Substitutions in a nanobody designed against deoxyhypusine hydroxylase

The target was a plant deoxyhypusine hydroxylase, possibly just one domain of it: MGSLDAATTTESGSNIEQFLGDRLLDRTLPISERFRALFSLRNLKGSAPRNALIHAIRDSSNLLAHEAAFALGQMQDYEAIPALAAVLNDLSLHPIVRHEAAEALGAIGLESSVPLLKNSLL

The starting nanobody, numbered sequentially rather than by an antibody scheme, was: QVQLVESGGGLVQAGGSLRLSCAASGRTFDTYDMAWFRQAPGKEREFVAAVLWNGKTHYADSVKGRFTISRDNAKNTVFLQMNSLKPEDTAVYYCAAGYSYESPRNPSDFKYWGQGTQVTVSS

The predicted pose of the binder on its target:
């Protein structure tokens, strides 16, 4: 039972969003706690959730990285396109993660993403 | 697409200070990890400092305690405050932007580069 005031910050880029991003990217936490942070972040808007998920795509856990890319596609945040394109073009990343980055680009559905998707499939 | 322009280089005596600036153009500046690299004549480009999208900083051991990196996302600008400069700090300093994993020391993680600004430290 917490003793905290009922007041919580809800502003975009708030301390809560920064806290969740830090939890997502903390490799010392149990993977289940990292996934809880991921799922919370995907329901938020703004630069802090987007940027945390962008960096999670490069996690050593292929499942977490895959889910981060999937979440960015679901969020329809068009500002994520350059980062997803960078992931797709990074041959050092696991193929399942790169494939999900391509799916996320397609899900966002922007005209600028079509050439990148074609190049990846060839 | 990001274009980077460095400024603030020059000639300074050993023990002096300089502040480098890197103005970024283009959208999504706040998503990038930003870094400074330097290259002396005849040497490979080496890592100096980085500030990640979340504000976390990294420094090469040779500059720790003397250099401070910072960013201003509202102005799309990265700074490098260089104090206690030594002749060994003489180099062209490059601003870089990219997406790095945990440790932004690898130049191949940075897709965008400025043209560089010369820093010369005389003894």
């Amino acid at each position: 039972m917490g003793s905290l005031d009922a007041a919580t910050t809800t502003e975009s880029g708030s301390n809560i969003e920064q806290f969740l991003g830090d939890r997502l990217l903390d490799r010392t936490l149990p993977i289940s706690e990292r996934f809880r942070a991921l799922f919370s972040l995907r329901n938020l808007k703004g630069s802090a959730p987007r940027n945390a998920l962008i960096h999670a795509i490069r996690d050593s856990s292929n499942l977490l990285a895959h889910e981060a890319a999937f979440a960015l596609g679901q969020m329809q945040d068009y500002e994520a396109i350059p980062a997803l394109a960078a992931v797709l073009n990074d041959l050092s990343l696991h193929p399942i993660v790169r494939h999900e980055a391509a799916e996320a680009l397609g899900a966002i559905g922007l005209e600028s993403s079509v050439p990148l998707l074609k190049n990846s499939l060839l | 697409q990001v274009q980077l322009v460095e400024s603030g280089g020059g000639l300074v005596q050993a023990g002096g200070s300089l502040r480098l600036s890197c103005a970024a153009s283009g959208r999504t500046f706040d998503t990038y990890d930003m870094a400074w690299f330097r290259q002396a004549p005849g040497k490979e480009r080496e890592f100096v400092a980085a500030v990640l999208w979340n504000g976390k900083t990294h420094y090469a051991d040779s500059v720790k305690g003397r250099f401070t990196i910072s960013r201003d996302n509202a102005k799309n600008t990265v700074f490098l405050q260089m104090n206690s400069l030594k002749p060994e700090d003489t180099a062209v300093y490059y601003c870089a932007a990219g997406y790095s994993y945990e440790s932004p020391r690898n130049p191949s993680d940075f897709k965008y580069w400025g043209q560089g600004t010369q820093v010369t430290v005389s003894s």

The site was largely helical, mixing hydrophobic residues with charged ones. Binder Trp53, in CDR2, lay against target Leu25, Asn51, Ala52 and His55, while Tyr99, in CDR3, covered target Ile54, Ala83 and Ala86. Binder Asp30 and Glu102 formed salt bridges with target Arg50 and Arg27, respectively, and binder Asp33 hydrogen-bonded to target His55. All structures and effects here came from computation, and none from experiment.

The first variant, Trp53 to Leu with Tyr99 to Glu, greatly underperformed the starting design in silico. No reliable complex emerged. Shrinking one aromatic and putting a charge beside hydrophobic target Ile54 could each have been costly.

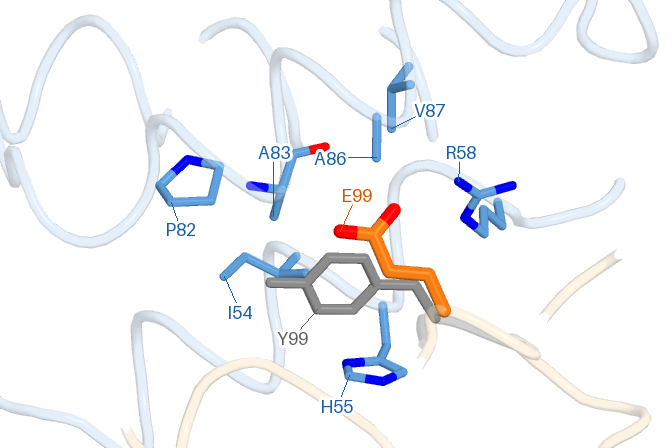
Tyr99 to Glu, overlaid on the earlier pose near target Ile54, Ala83 and Ala86, with the old side chain gray, the new orange and target residues blue. Throughout, dashed lines are the polar contacts of just the one model drawn; the text goes by what most predictions agree on, which may be fewer bonds.

With Arg27 to Lys and Tyr101 to Trp, computed binding also fell sharply. Binder Arg27 had grazed target Tyr78 and Glu79, and Tyr101 had rested on target Asp59. The variant could not be placed reliably, leaving the cause unclear.

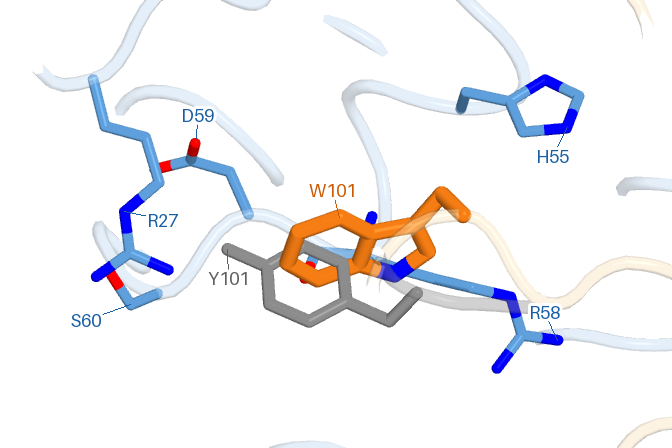
Tyr101 to Trp, overlaid on the earlier pose near target Arg27, Arg58 and Asp59.

Thr28 to Phe with Tyr101 to Glu left computed binding essentially unchanged. In CDR1, phenylalanine extended threonine's contact with target Glu79 to Tyr78 and Pro82, while the glutamate left target Asp59 and only brushed Arg27 and Arg58. Binder Lys56 gained a salt bridge to target Asp22. Gains and losses may have cancelled, and the starting design remained the current lead.

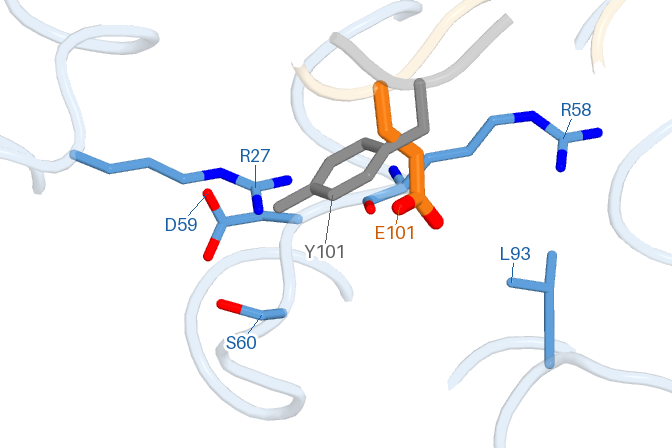
Tyr101 to Glu, with target Arg27, Arg58 and Asp59.

Thr28 to Ala with Thr31 to Ser outperformed the start by a wide margin in silico and became the current lead. The threonines had pressed against target Glu79 and against Asn51 and Ile54, respectively; their replacements touched these only lightly. The Lys56 bridge appeared again. Smaller side chains perhaps let CDR1 settle more comfortably against the helices.

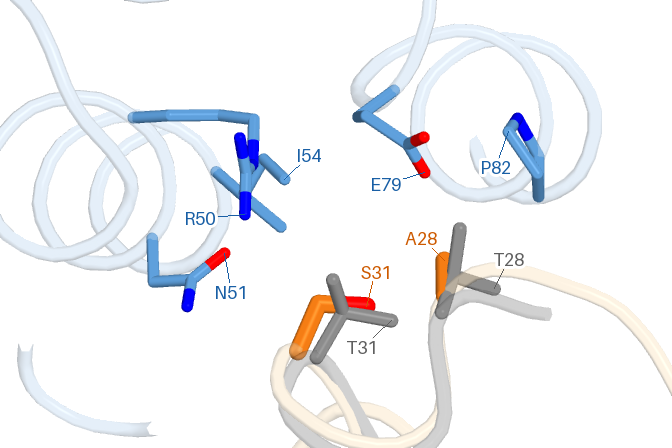
Thr28 to Ala and Thr31 to Ser, with target Asn51, Ile54, Glu79 and Pro82.

Ser31 to Asn with Tyr101 to Trp was predicted to bind far more weakly than this new lead, in which Tyr101 lay against target Leu25 and His55. No dependable pose was found. Both substitutions added bulk, so crowding was plausible.

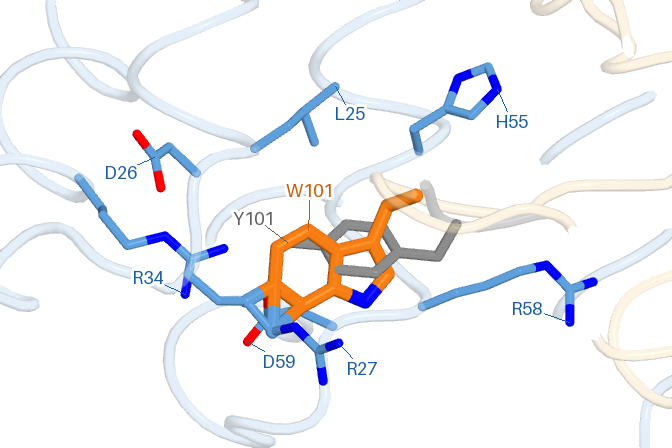
Tyr101 to Trp, with target Leu25, Arg27 and His55.

Ser31 to Thr with Glu102 to Ser sent computed binding steeply down. Threonine again pressed on target Asn51 and Ile54, and Ser102 hydrogen-bonded to target Arg27, which the glutamate had only skimmed in the current lead. However, binder Tyr99 lost target Arg58, and Tyr101 lost Leu25. The result fitted limited room at position 31, though it did not isolate that effect.

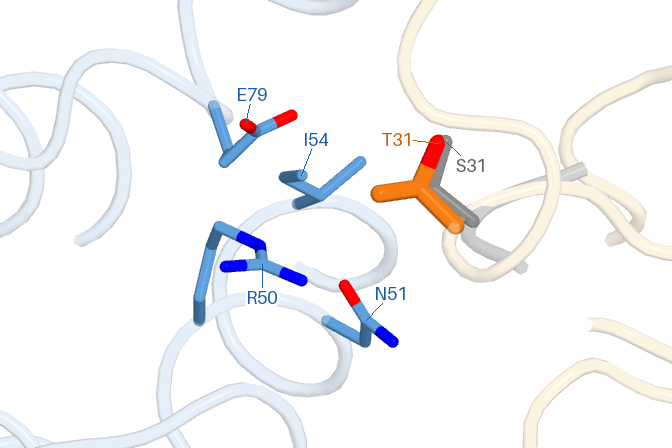
Ser31 to Thr, with target Asn51 and Ile54.

Asp30 to Met with Tyr101 to Ile underperformed badly in silico. Methionine gave up the salt bridge to target Arg50 and a backbone hydrogen bond to Asn51. The pose shifted, with isoleucine against target Arg27, His55 and Arg58. Hydrophobic contact was apparently a poor exchange for the charge pair.

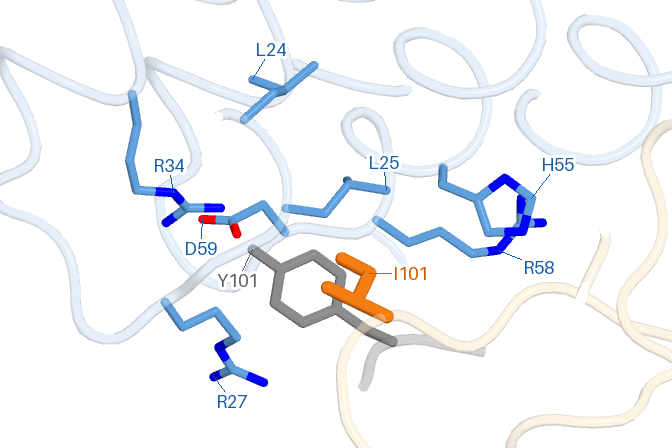
Tyr101 to Ile, with target Arg27, His55 and Arg58.

For Arg27 to Lys with Tyr99 to Asn, predicted binding was much weaker, and no convincing complex formed. In the current lead, binder Arg27 lay on target Tyr78, and Tyr99 on target Ile54, Arg58 and Ala83. A small polar amide probably could not cover the ring's surface.

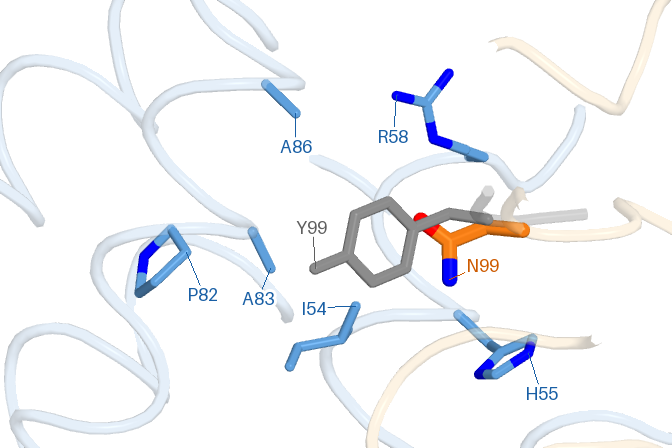
Tyr99 to Asn, with target Ile54, Arg58 and Ala83.

Ala28 to Arg with Asn54 to Lys lowered computed binding drastically. The original residues had made only glancing contacts, with target Glu79 and Pro82 and with target Asp22, respectively. Nearby acids might have seemed inviting for positive charges, but no trustworthy pose resulted, and the contacts did not explain why.

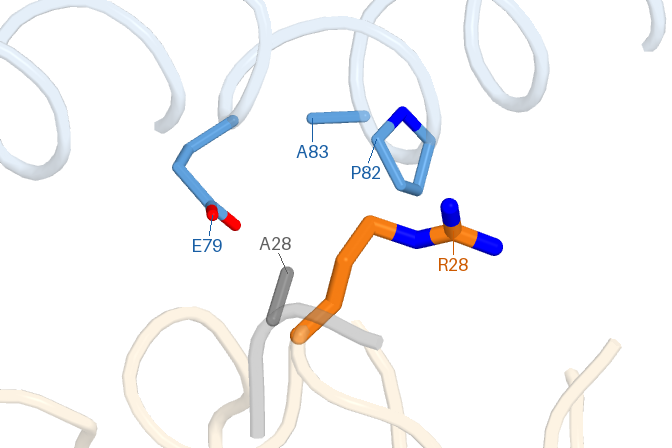
Ala28 to Arg, overlaid on the earlier pose near target Glu79 and Pro82.

Ala28 to Leu with Tyr99 to Phe fell far below the current lead in silico, with no reliable placement. Phenylalanine lacked only tyrosine's hydroxyl, which may have mattered near target Arg58 and Ala83, but the larger leucine beside target Glu79 could equally have been responsible.

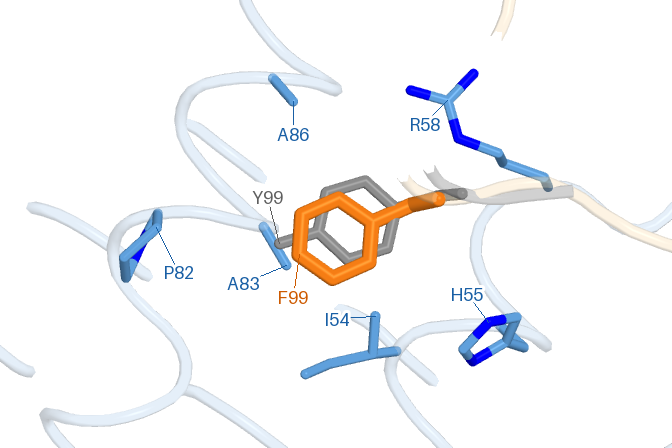
Tyr99 to Phe, with target Ile54, Arg58 and Ala83.

Arg27 to Trp with Trp53 to Asn was expected to bind much more weakly, and its pose was uncertain. The pair replaced the arginine lying on target Tyr78 and removed an indole that both covered target Leu25 and Ala52 and hydrogen-bonded to His55. Asparagine seemed too small to do both jobs.

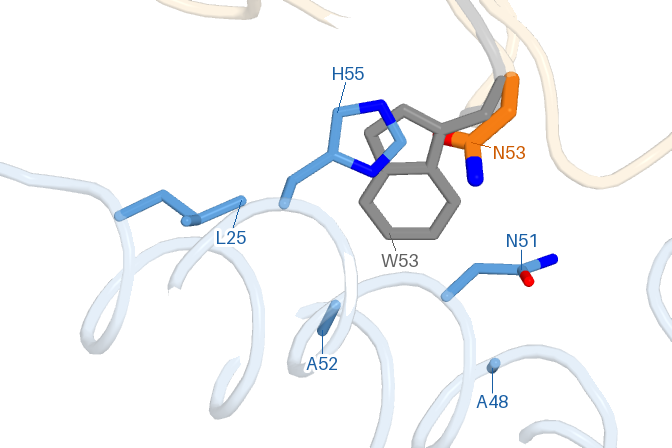
Trp53 to Asn, overlaid on the earlier pose near target Leu25, Ala52 and His55.

After Asp30 to Ala and Trp53 to Tyr, computed binding dropped heavily. Tyrosine kept tryptophan's packing partners but lost the hydrogen bond to target His55, while alanine lost the bonds to target Arg50 and Asn51. Aromatic packing alone was apparently insufficient.

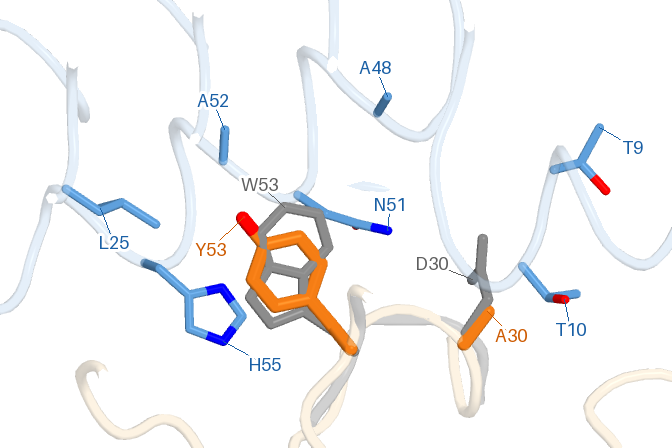
Asp30 to Ala and Trp53 to Tyr, with target Leu25, Asn51 and His55.

Asp30 to Thr with Tyr99 to Ile substantially underperformed in silico. Threonine retained the backbone bond to target Asn51 but not the Arg50 bridge. Isoleucine touched target Ile54 and His55, abandoning Arg58 and Ala83. New contacts elsewhere, including a hydrogen bond from binder Ser31 to target Asn51, did not appear to compensate.

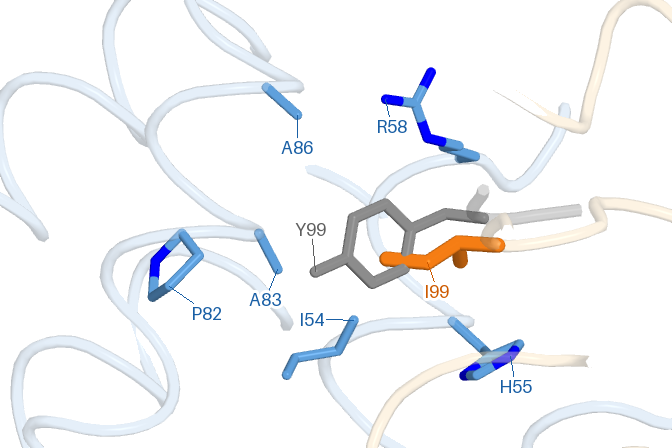
Tyr99 to Ile, with target Ile54, His55, Arg58 and Ala83.

Asp30 to Glu with Asp33 to Asn was predicted to bind far more weakly. Glutamate preserved the bridge to target Arg50 but lost the backbone bond to Asn51, and Asn33 lost the hydrogen bond to target His55. Although binder Ser31 and Tyr99 gained backbone bonds to that histidine, the aspartates' exact length or charge seemed important.

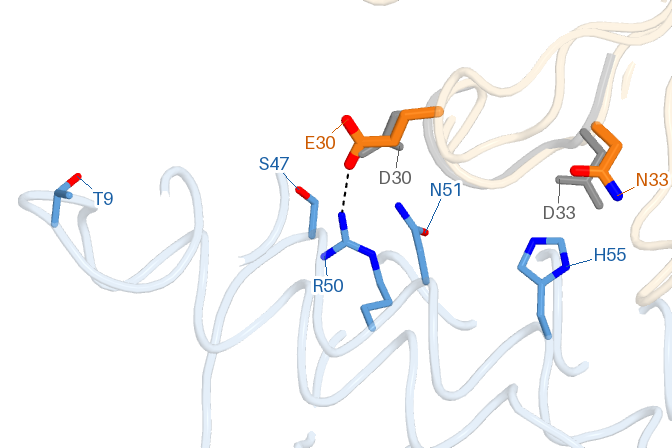
Asp30 to Glu and Asp33 to Asn, with target Arg50, Asn51 and His55.

With Ser100 to Ile and Phe110 to Trp, computed binding went up, and both substitutions entered the current lead. Position 100 only grazed target His55 before and after, and position 110 had no stable target contact. Elsewhere, binder Asp30 gained a hydrogen bond to target Asn51, Tyr101 reached target Arg58 and Asp59, and the Lys56 bridge disappeared. The benefit was probably indirect, perhaps through the shape of CDR3.

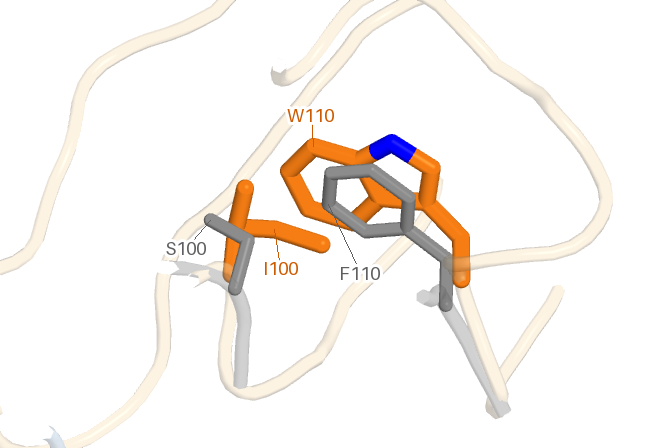
Ser100 to Ile and Phe110 to Trp, with no target residue near enough to draw.

Ala28 to Tyr with Tyr99 to Trp greatly underperformed that lead in silico. Both rings contacted target Pro82, but tryptophan lost tyrosine's contact with target Arg58 and its hydrogen bond to the Ala83 backbone. Binder Arg27 and Asp30 each lost a hydrogen bond, and Asp30 came near the like-charged target Glu79. The added bulk may have displaced CDR1.

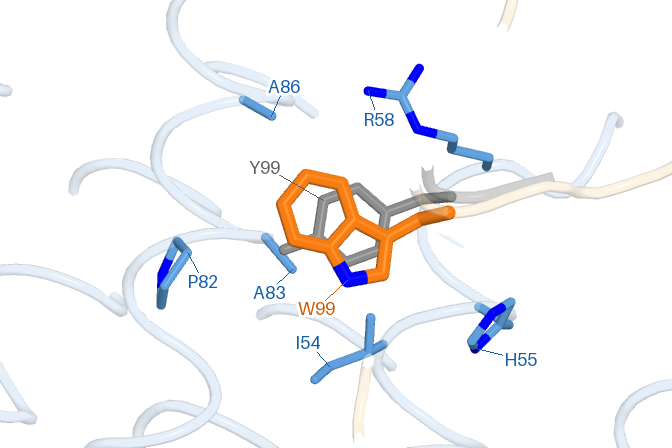
Tyr99 to Trp, with target Ile54, Arg58, Pro82 and Ala83.

Ser31 to Ala with Tyr101 to Ser was predicted to bind more tightly, and both were kept. Alanine preserved the light contacts with target Asn51, Ile54 and His55. Serine surrendered tyrosine's contacts with target Leu25 and Asp59 but made hydrogen bonds, involving backbone atoms, with target Arg27 and Arg58. The Lys56 bridge returned. A small polar residue may have let CDR3 approach more closely.

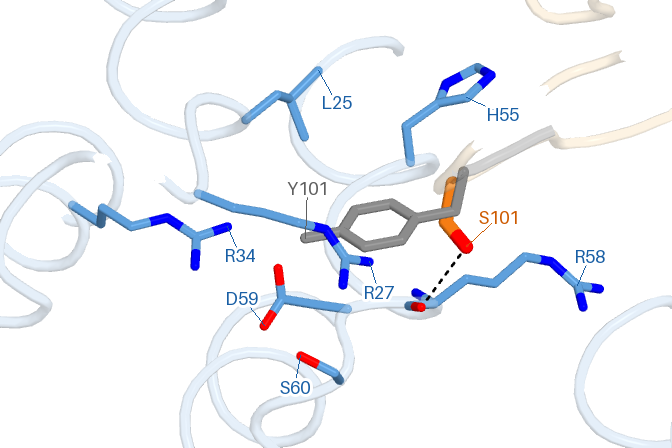
Tyr101 to Ser, with target Arg27, Arg58 and Asp59.

This variant was the best overall, with a confidently modelled interface and much stronger predicted binding than the start. It carried Ala28, Ala31, Ile100, Ser101 and Trp110: QVQLVESGGGLVQAGGSLRLSCAASGRAFDAYDMAWFRQAPGKEREFVAAVLWNGKTHYADSVKGRFTISRDNAKNTVFLQMNSLKPEDTAVYYCAAGYISESPRNPSDWKYWGQGTQVTVSS

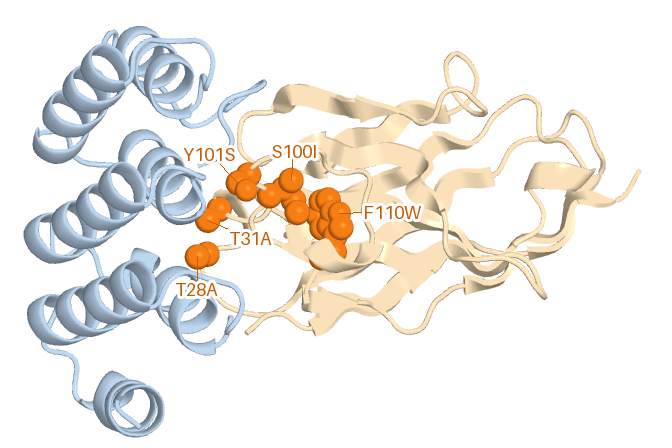
The final complex, with the target pale blue, the binder pale orange and side chains differing from the start as orange spheres.

Because substitutions always came in pairs, individual preferences remained inferences. The predictions favored two aromatic anchors on the binder: Trp53 against target Leu25, Ala52 and His55, and Tyr99 across target Ile54, Arg58, Ala83 and Ala86. They also favored aspartates at binder positions 30 and 33, facing target Arg50 and His55, and arginine at 27 against target Tyr78. Every variant replacing one of these five did much worse, even when the chemistry was similar. Binder Glu102 and Lys56 added salt bridges to target Arg27 and Asp22, although the latter did not track the outcomes.

Around those anchors, the predictions favored alanine or serine at binder position 31, serine at 101 and alanine at 28, though phenylalanine there was tolerated in one pairing. Ile100 and Trp110 helped together with hardly any direct contact. The changes to avoid, on this computed evidence, were altering the anchors, enlarging position 31, putting tryptophan at 101 and trading well-placed polar bonds for extra bulk.